Client: The target is a DUF192 domain-containing protein from a Candidatus Woesearchaeota archaeon: MITNETKSKVLAKDVIICDNVWLSMRGLMFRKELQKGQALLIDLHKDRSAGIHMFFVNFPIDVIWLNSEKLVVESIEDVKPFTLKDPKKFARYILELPKGTLKQKPVSFGDRFTFGLR

The starting nanobody, numbered sequentially along its chain, is: QVQLQESGGGLVQAGGSLRLSCAASGYPISNSPVGWYRQAPGKEREFVAAIDSAGITKYADSVKGRFTISRDNAKNTVYLQMNSLKPEDTAVYYCAAAPRNLPRDYYWGQGTQVTVSS

The predicted pose of the binder on its target:
């Protein structure tokens, strides 16, 4: 479960965890569209410069970048298929959510998230 | 270090053909999705075509049937064959790749100019 603790909002209950280089590179490639309440969480294991690619991701998503303290450093709504996005800041976690999640449950720089890595 | 080098751009009359190349160094291109993008003056960079490691392709609707993406793993190179060129195809063309051995990252080439005269 992924929760914005600062705003007391649950963003996802069903989480796909990518915690190695193979899973992180593949991400949402060739998967079915994320459903409401689902998320993909990428753990890069340290703060680093890491963008996202949408190669063969055939649906739009919302994206949140979090640092090692699980604080929001950047977010982008409506990232389209086959686009490439660079963050401006270092992050450890990349959270990929259904399009529209951030419109309904906005985030601000510095918001604190909680989630388990199982 | 990963580098991508585009070549094959130039000036061509409408109805003509060009073949762009994207030569990769620093990793095997067979292990990554590779895409072509283009940016016309005053416009945002837009998706043209992509090919994955298994040879599955995707094309933007505006180029489907006229452009063909392909890969030569022995030369570590991806090609974009552009046929039936139109003045609307005038743009700087970029390749981008997402190597499997790097988590979530991608690389751009430097771009090659394609100009289609009426």
């Amino acid at each position: 479960m992924i929760t914005n603790e600062t705003k007391s909002k649950v963003l996802a209950k069903d989480v796909i965890i990518c915690d190695n280089v193979w899973l992180s590179m593949r991400g949402l490639m060739f998967r079915k569209e994320l459903q409401k309440g689902q998320a993909l969480l990428i753990d890069l294991h340290k703060d680093r410069s890491a963008g996202i690619h949408m190669f063969f991701v055939n649906f739009p998503i919302d994206v949140i970048w979090l640092n090692s303290e699980k604080l929001v450093v950047e977010s982008i709504e409506d990232v389209k298929p086959f686009t490439l996005k660079d963050p401006k800041k270092f992050a450890r976690y990349i959270l990929e959510l259904p399009k529209g999640t951030l419109k309904q449950k906005p985030v601000s720089f510095g918001d604190r998230f909680t989630f388990g890595l199982r | 270090q990963v580098q991508l080098q585009e070549s094959g751009g130039g000036l061509v009359q409408a109805g003509g053909s060009l073949r762009l190349s994207c030569a990769a160094s620093g990793y095997p291109i067979s292990n990554s999705p590779v895409g072509w993008y283009r940016q016309a003056p005053g416009k945002e960079r837009e998706f043209v075509a992509a090919i994955d490691s298994a040879g599955i392709t995707k094309y933007a609707d505006s180029v489907k049937g006229r452009f063909t993406i392909s890969r030569d793993n022995a030369k570590n190179t991806v090609y974009l064959q552009m046929n039936s060129l139109k003045p609307e195809d005038t743009a700087v063309y970029y390749c981008a790749a997402a190597p499997r051995n790097l988590p979530r990252d991608y690389y751009w080439g430097q771009g090659t100019q394609v100009t289609v005269s009426s």

Consultant: Every structure and binding outcome here is computed rather than measured.

Client: Is the variant with binder edits Asn101 to Glu and Asp105 to Ser predicted to outperform the starting design?

Consultant: Yes, it outperforms and becomes the incumbent, the design that edits build on. Both CDR3 positions only graze the target before and after, 101 at Val21 and 105 around Ser49 and Gly51. Binder Pro33 gains target Met29, while binder Tyr106 loses target His53. These small shifts don't clearly explain the gain.

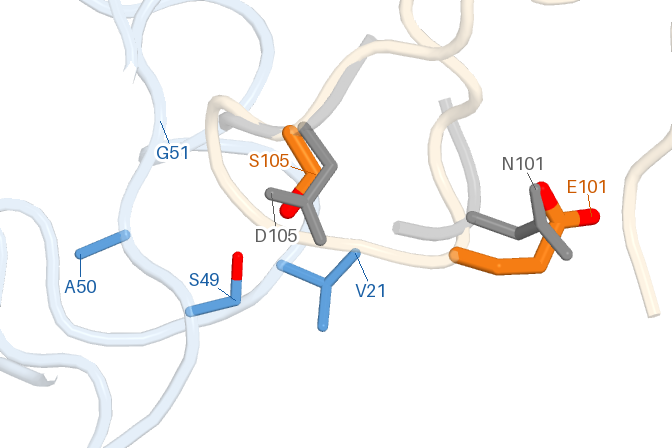
Binder Asn101 to Glu and Asp105 to Ser near target Val21, Ser49 and Gly51, with old side chains gray, new ones orange and target residues blue. Only one of the repeated predictions is pictured each time, with dashes for its possible hydrogen bonds; the description keeps to bonds found in a majority of the models.

Client: Should Lys58 to His with Ala98 to Asn bind worse than the incumbent?

Consultant: Yes, far worse by prediction. Lys58 rests against target Phe82, and Ala98 against target His53 and Phe55. The variant cannot be placed reliably, so its contacts are unknown. Perhaps the larger, polar Asn fits poorly against those rings.

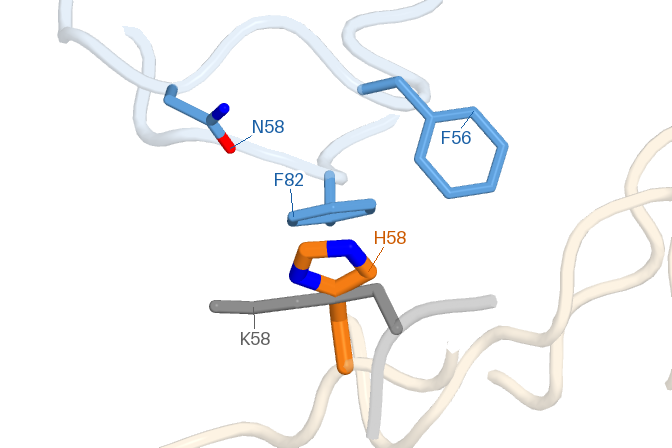
Binder Lys58 to His near target Phe56, Asn58 and Phe82.

Client: Would adopting Asn31 to Leu, Ile56 to Leu and Leu102 to Lys improve our hit?

Consultant: No, it is a large predicted setback. Position 31 still skims target Met25, and Leu56 keeps target Phe30 while adding Phe56. Lys102 loses leucine's faint touch on target Val21. The contacts don't account for so large a drop.

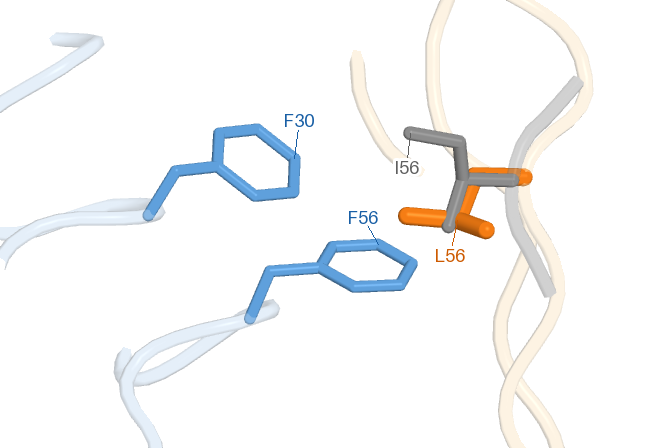
Binder Ile56 to Leu beside target Phe30 and Phe56.

Client: Do Pro33 to Trp, Val34 to Ser and Ala98 to Val make the binder stick better?

Consultant: No, predicted binding is far worse, with no dependable pose. In the incumbent, all three positions meet target Phe55, Val34 only lightly, and Pro33 also reaches target Met29 and Phe56. Enlarging both 33 and 98 plausibly crowds this hydrophobic patch.

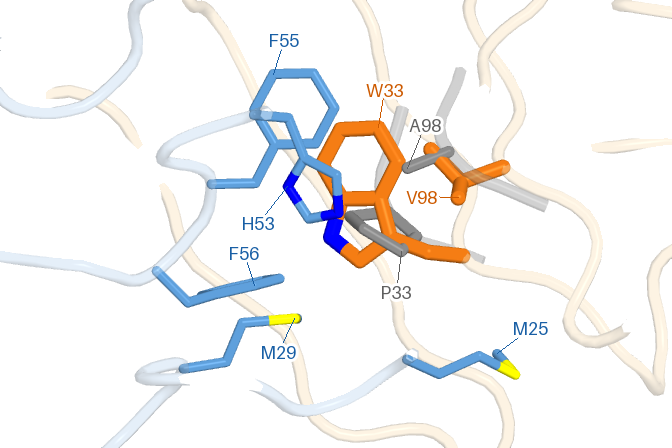
Binder Pro33 to Trp and Ala98 to Val among target Met29, His53, Phe55 and Phe56.

Client: Would the Asn31 to Gly variant be preferred for engaging the target?

Consultant: No, neither is predicted to bind better, so the incumbent stays. Either residue only brushes target Met25, suggesting that the Asn side chain contributes little.

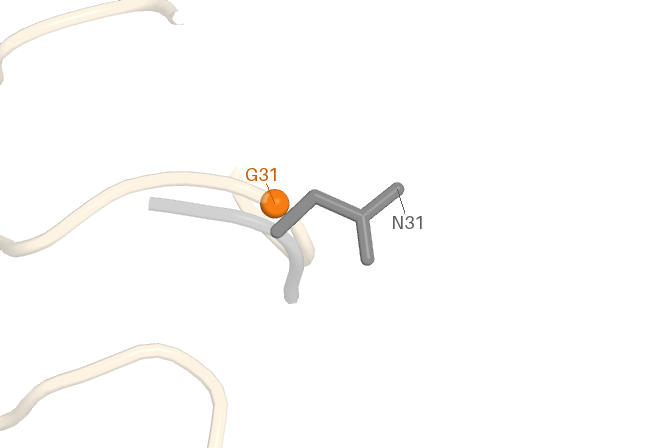
Binder Asn31 to Gly, with no target residue close enough to draw.

Client: Does the variant with Asp52 to Ser, Arg100 to Asn and Tyr106 to Phe outperform the incumbent?

Consultant: Yes, it is predicted to, and all three edits carry forward. Ser52 keeps target Phe56 but loses Phe30, and Asn100 keeps target Met25. Phe106 gives up tyrosine's hydrogen bonds to target Lys85 and Asp86, yet still lies against them, Ile52 and Leu84, trading Gly51 for His53. Binder Trp108 gains a hydrogen bond to target Asp86, and binder Pro103 reaches target Ile42. The tyrosine hydroxyl looks dispensable, though no single edit can take the credit.

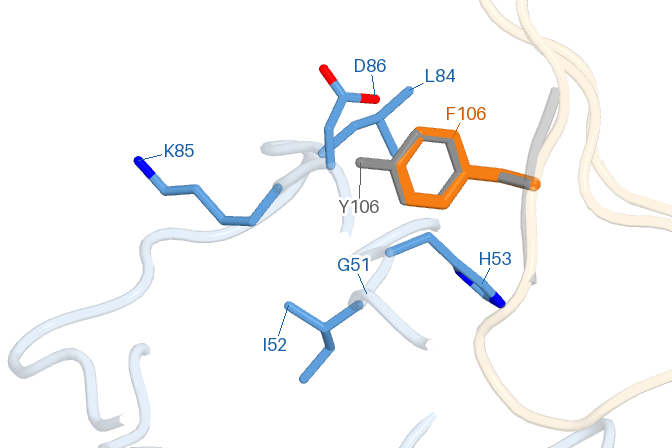
Binder Tyr106 to Phe among target Ile52, His53, Leu84, Lys85 and Asp86.

Client: Should we expect weaker binding from Ile51 to Ser, Thr57 to Val and Lys58 to Asp?

Consultant: Yes, it is modelled as worse than the incumbent. These CDR2 contacts hardly change: 51 and 57 remain at the fringe of target Phe56, and 58 stays on target Phe82. The cost may lie in reversing the charge at 58 or losing hydrophobic support within the nanobody at 51.

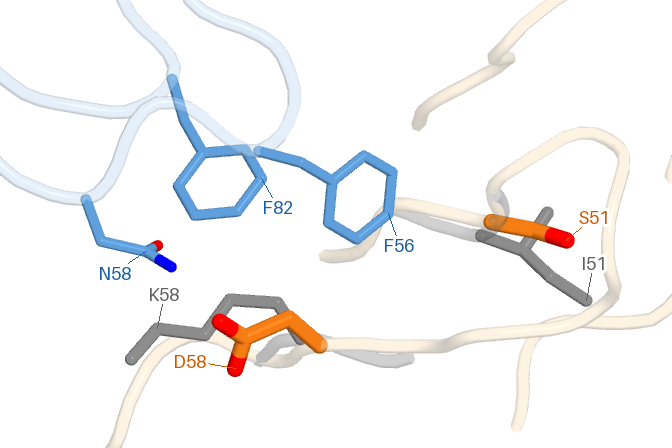
Binder Lys58 to Asp and Ile51 to Ser near target Phe56, Asn58 and Phe82.

Client: Would swapping in Val34 to Ile and Pro103 to Leu be an improvement?

Consultant: No, a predicted setback. Position 34 stays marginal to target Phe55. Pro103 nestles against target Ser24, Ile42 and Leu44, whereas Leu103 meets target Arg48 instead. Proline's compact, rigid ring may be what seats CDR3 on that largely hydrophobic surface.

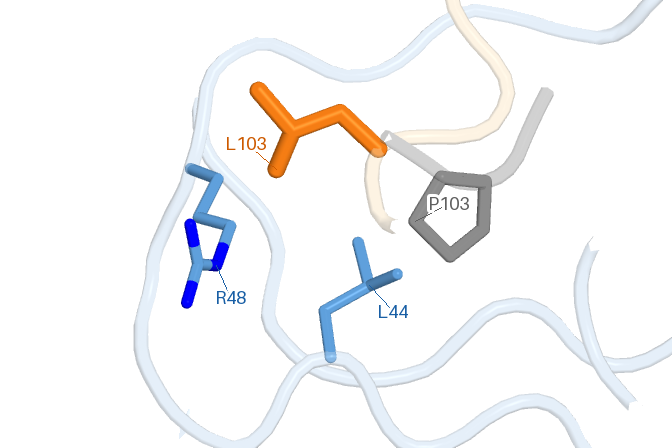
Binder Pro103 to Leu near target Leu44 and Arg48, with the old binder laid onto the new pose.

Client: Does the binder hold on better with Gly35 to Arg, Ser52 to Asp and Pro103 to Arg?

Consultant: No, computed binding is far worse, and no trustworthy pose emerges. Ser52 sits on target Phe56, but earlier incumbents tolerate Asp there, so the arginines are likelier culprits. They bring long, charged side chains to where Gly35 borders target Phe55 and Pro103 meets target Ile42 and Leu44.

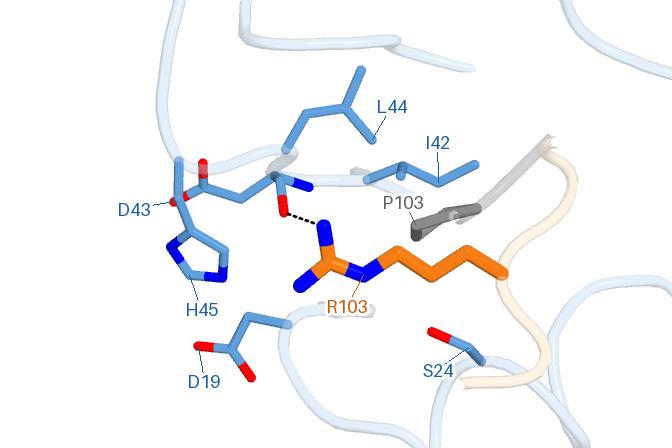
Binder Pro103 to Arg near target Ser24, Ile42 and Leu44.

Client: Would Pro99 to Ser be preferred over the incumbent?

Consultant: Yes, it is predicted to bind better and becomes the incumbent. Pro99 has no consistent target contact, and Ser99 merely grazes target Met25, which binder Asn100 releases. However, binder Leu102 gains target Leu44 and Ala50, and binder Arg104 gains a hydrogen bond between its backbone and that of target His53. Removing this proline probably frees CDR3 to settle more closely, so an edit can help through its neighbors.

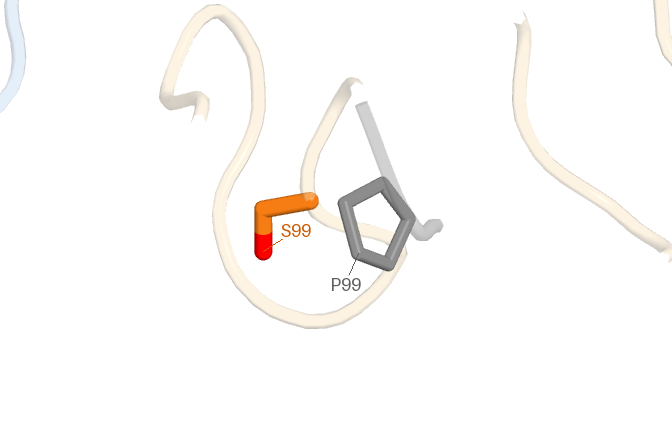
Binder Pro99 to Ser, with no target residue within drawing range.

Client: Does Phe106 to Thr outperform that incumbent?

Consultant: No, it underperforms in the prediction. Phe106 spans target Ile52, His53, Leu84, Lys85 and Asp86, while Thr retains only Leu84. Binder Leu102 also loses target Leu44 and Ala50. Threonine seems too short to bridge the two target segments, and new contacts elsewhere in CDR3 don't compensate.

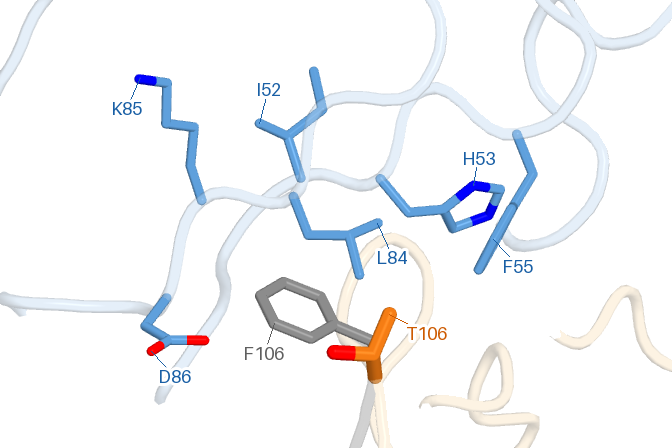
Binder Phe106 to Thr among target Ile52, His53, Leu84 and Asp86.

Client: Should Val34 to Thr bind worse than the incumbent?

Consultant: No, it is expected to bind about the same, and Val stays. The two have similar shapes and only skim target Phe55, which may be why the added hydroxyl matters little.

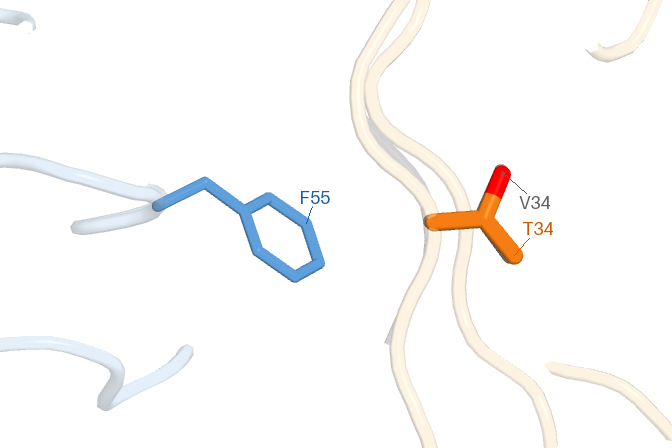
Binder Val34 to Thr beside target Phe55.

Client: Would moving to Gly35 to Ala with Leu102 to Pro improve our hit?

Consultant: No, it is a large predicted setback, and the pose shifts. Ala35 presses on target Phe55, while binder Ala50 loses that ring. Leu102 covers target Leu44, Arg48 and Ala50, but Pro102 scarcely reaches Arg48. The added methyl may displace the binder, the proline may distort CDR3, or both.

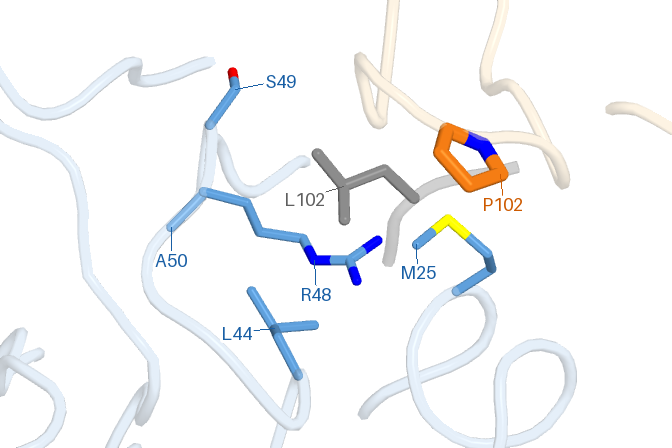
Binder Leu102 to Pro near target Leu44, Arg48 and Ala50.

Client: Does Phe106 to Val make the binder stick better?

Consultant: No, it makes predicted binding far worse. Val keeps target His53 and Leu84 but loses Ile52, Lys85 and Asp86, and binder Leu102 again leaves target Leu44 and Ala50. Taken with Thr, this suggests that the site needs a ring's reach and that hydrophobicity alone is insufficient.

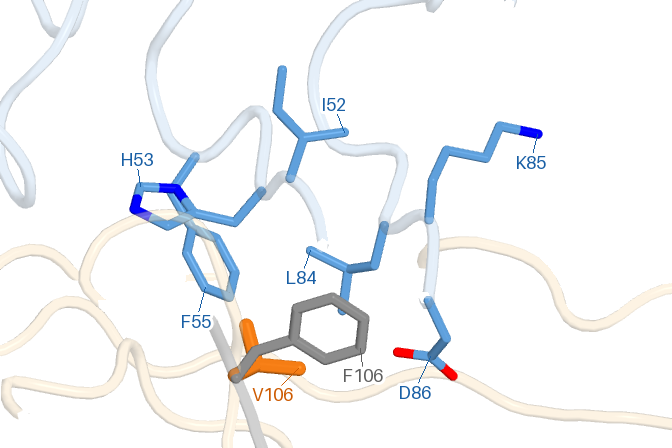
Binder Phe106 to Val among target Ile52, His53, Leu84 and Asp86.

Client: Would the variant with Pro33 to Ile, Ser99 to Gln and Pro103 to Trp be preferred?

Consultant: No, the incumbent is predicted to bind far better. Ile33 keeps proline's partners and adds target Met25, which position 99 still only brushes. Trp103 retains target Leu44 but exchanges Ser24, Met25 and Ile42 for Asn20, Val21, His45 and Arg48. Binder Leu102 loses target Leu44 and Arg48. The bulky ring may unseat the loop despite its new contacts.

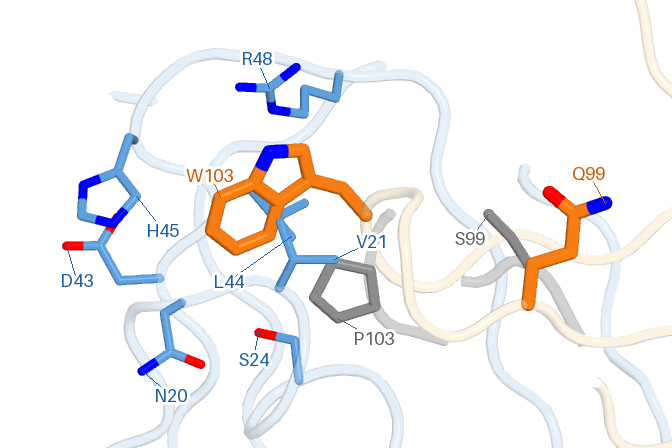
Binder Pro103 to Trp and Ser99 to Gln, shown with target Asn20, Val21, Leu44, His45 and Arg48.

Client: Should Ile51 to Val with Arg104 to Pro weaken binding?

Consultant: Yes, it is predicted to be worse. Position 51 stays peripheral to target Phe56. Arg104 lies along target Ile42, Ile52 and Ile94, hydrogen bonds to the His53 backbone and forms a salt bridge with Glu96. Pro104 touches target Ser24 and Leu44 instead. Proline has neither a positive charge nor a backbone NH, which likely explains much of the loss.

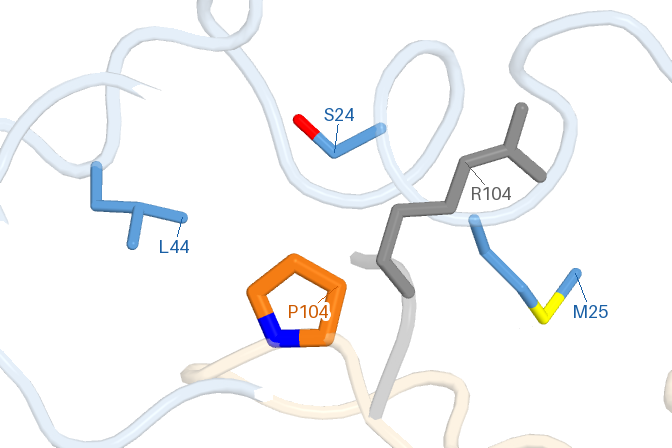
Binder Arg104 to Pro near target Ser24, Met25 and Leu44, with the old binder laid onto the new pose.

Client: Would replacing the incumbent with the Ile56 to Val variant improve our hit?

Consultant: No, it is a lateral change by prediction, so Ile stays. Ile leans on target Phe30 and Val on target Phe56, apparently an even trade of hydrophobic contacts.

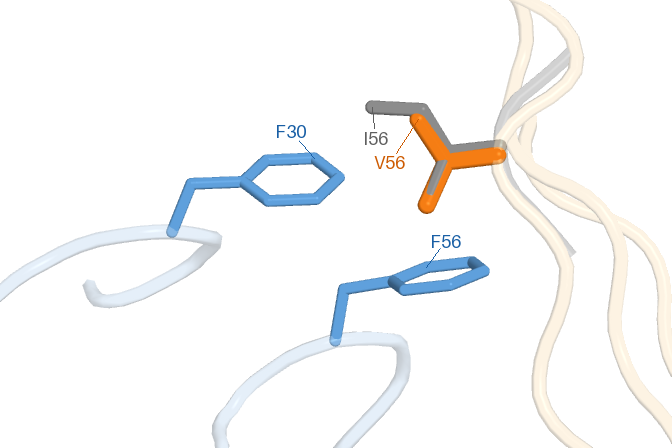
Binder Ile56 to Val beside target Phe30 and Phe56.

Client: Which design is best overall?

Consultant: The incumbent carrying Asp52 to Ser, Pro99 to Ser, Arg100 to Asn, Asn101 to Glu, Asp105 to Ser and Tyr106 to Phe. It has a confidently modelled interface and is predicted to bind far better than the start: QVQLQESGGGLVQAGGSLRLSCAASGYPISNSPVGWYRQAPGKEREFVAAISSAGITKYADSVKGRFTISRDNAKNTVYLQMNSLKPEDTAVYYCAAASNELPRSFYWGQGTQVTVSS

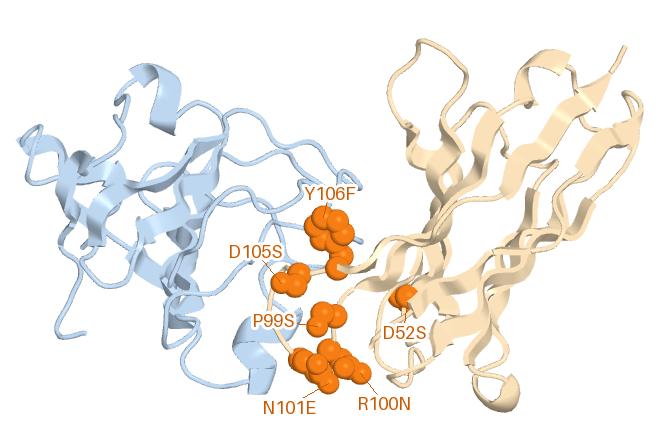
The final complex, with the target pale blue, the binder pale orange and side chains that differ from the start as orange spheres.

Client: What does this target want from a binder?

Consultant: The predictions favor compact binder residues around target Phe55 and Phe56: Pro33, Gly35, Ala50, Ser52 and Ala98. Beside them, binder Tyr37, Phe47, Lys58 and Trp108 cover target Phe82 and Leu84, though the three aromatics are untested by edits.

In CDR3, they favor an aromatic ring at 106 to bridge target Ile52 and His53 to Leu84 through Asp86, and Ser over Pro at 99. Single edits support both preferences. They also favor hydrophobic Leu102 and compact Pro103 against target Leu44, and Arg104 to reach target Glu96 and the His53 backbone. Binder positions 31, 34 and 56 tolerate Gly, Thr and Val respectively.

The predictions argue against short branched side chains at 106. Less certainly, because these edits come in combinations, they also disfavor extra bulk at 33, 35, 98 or 103, replacing Lys58, and proline at 102 or 104.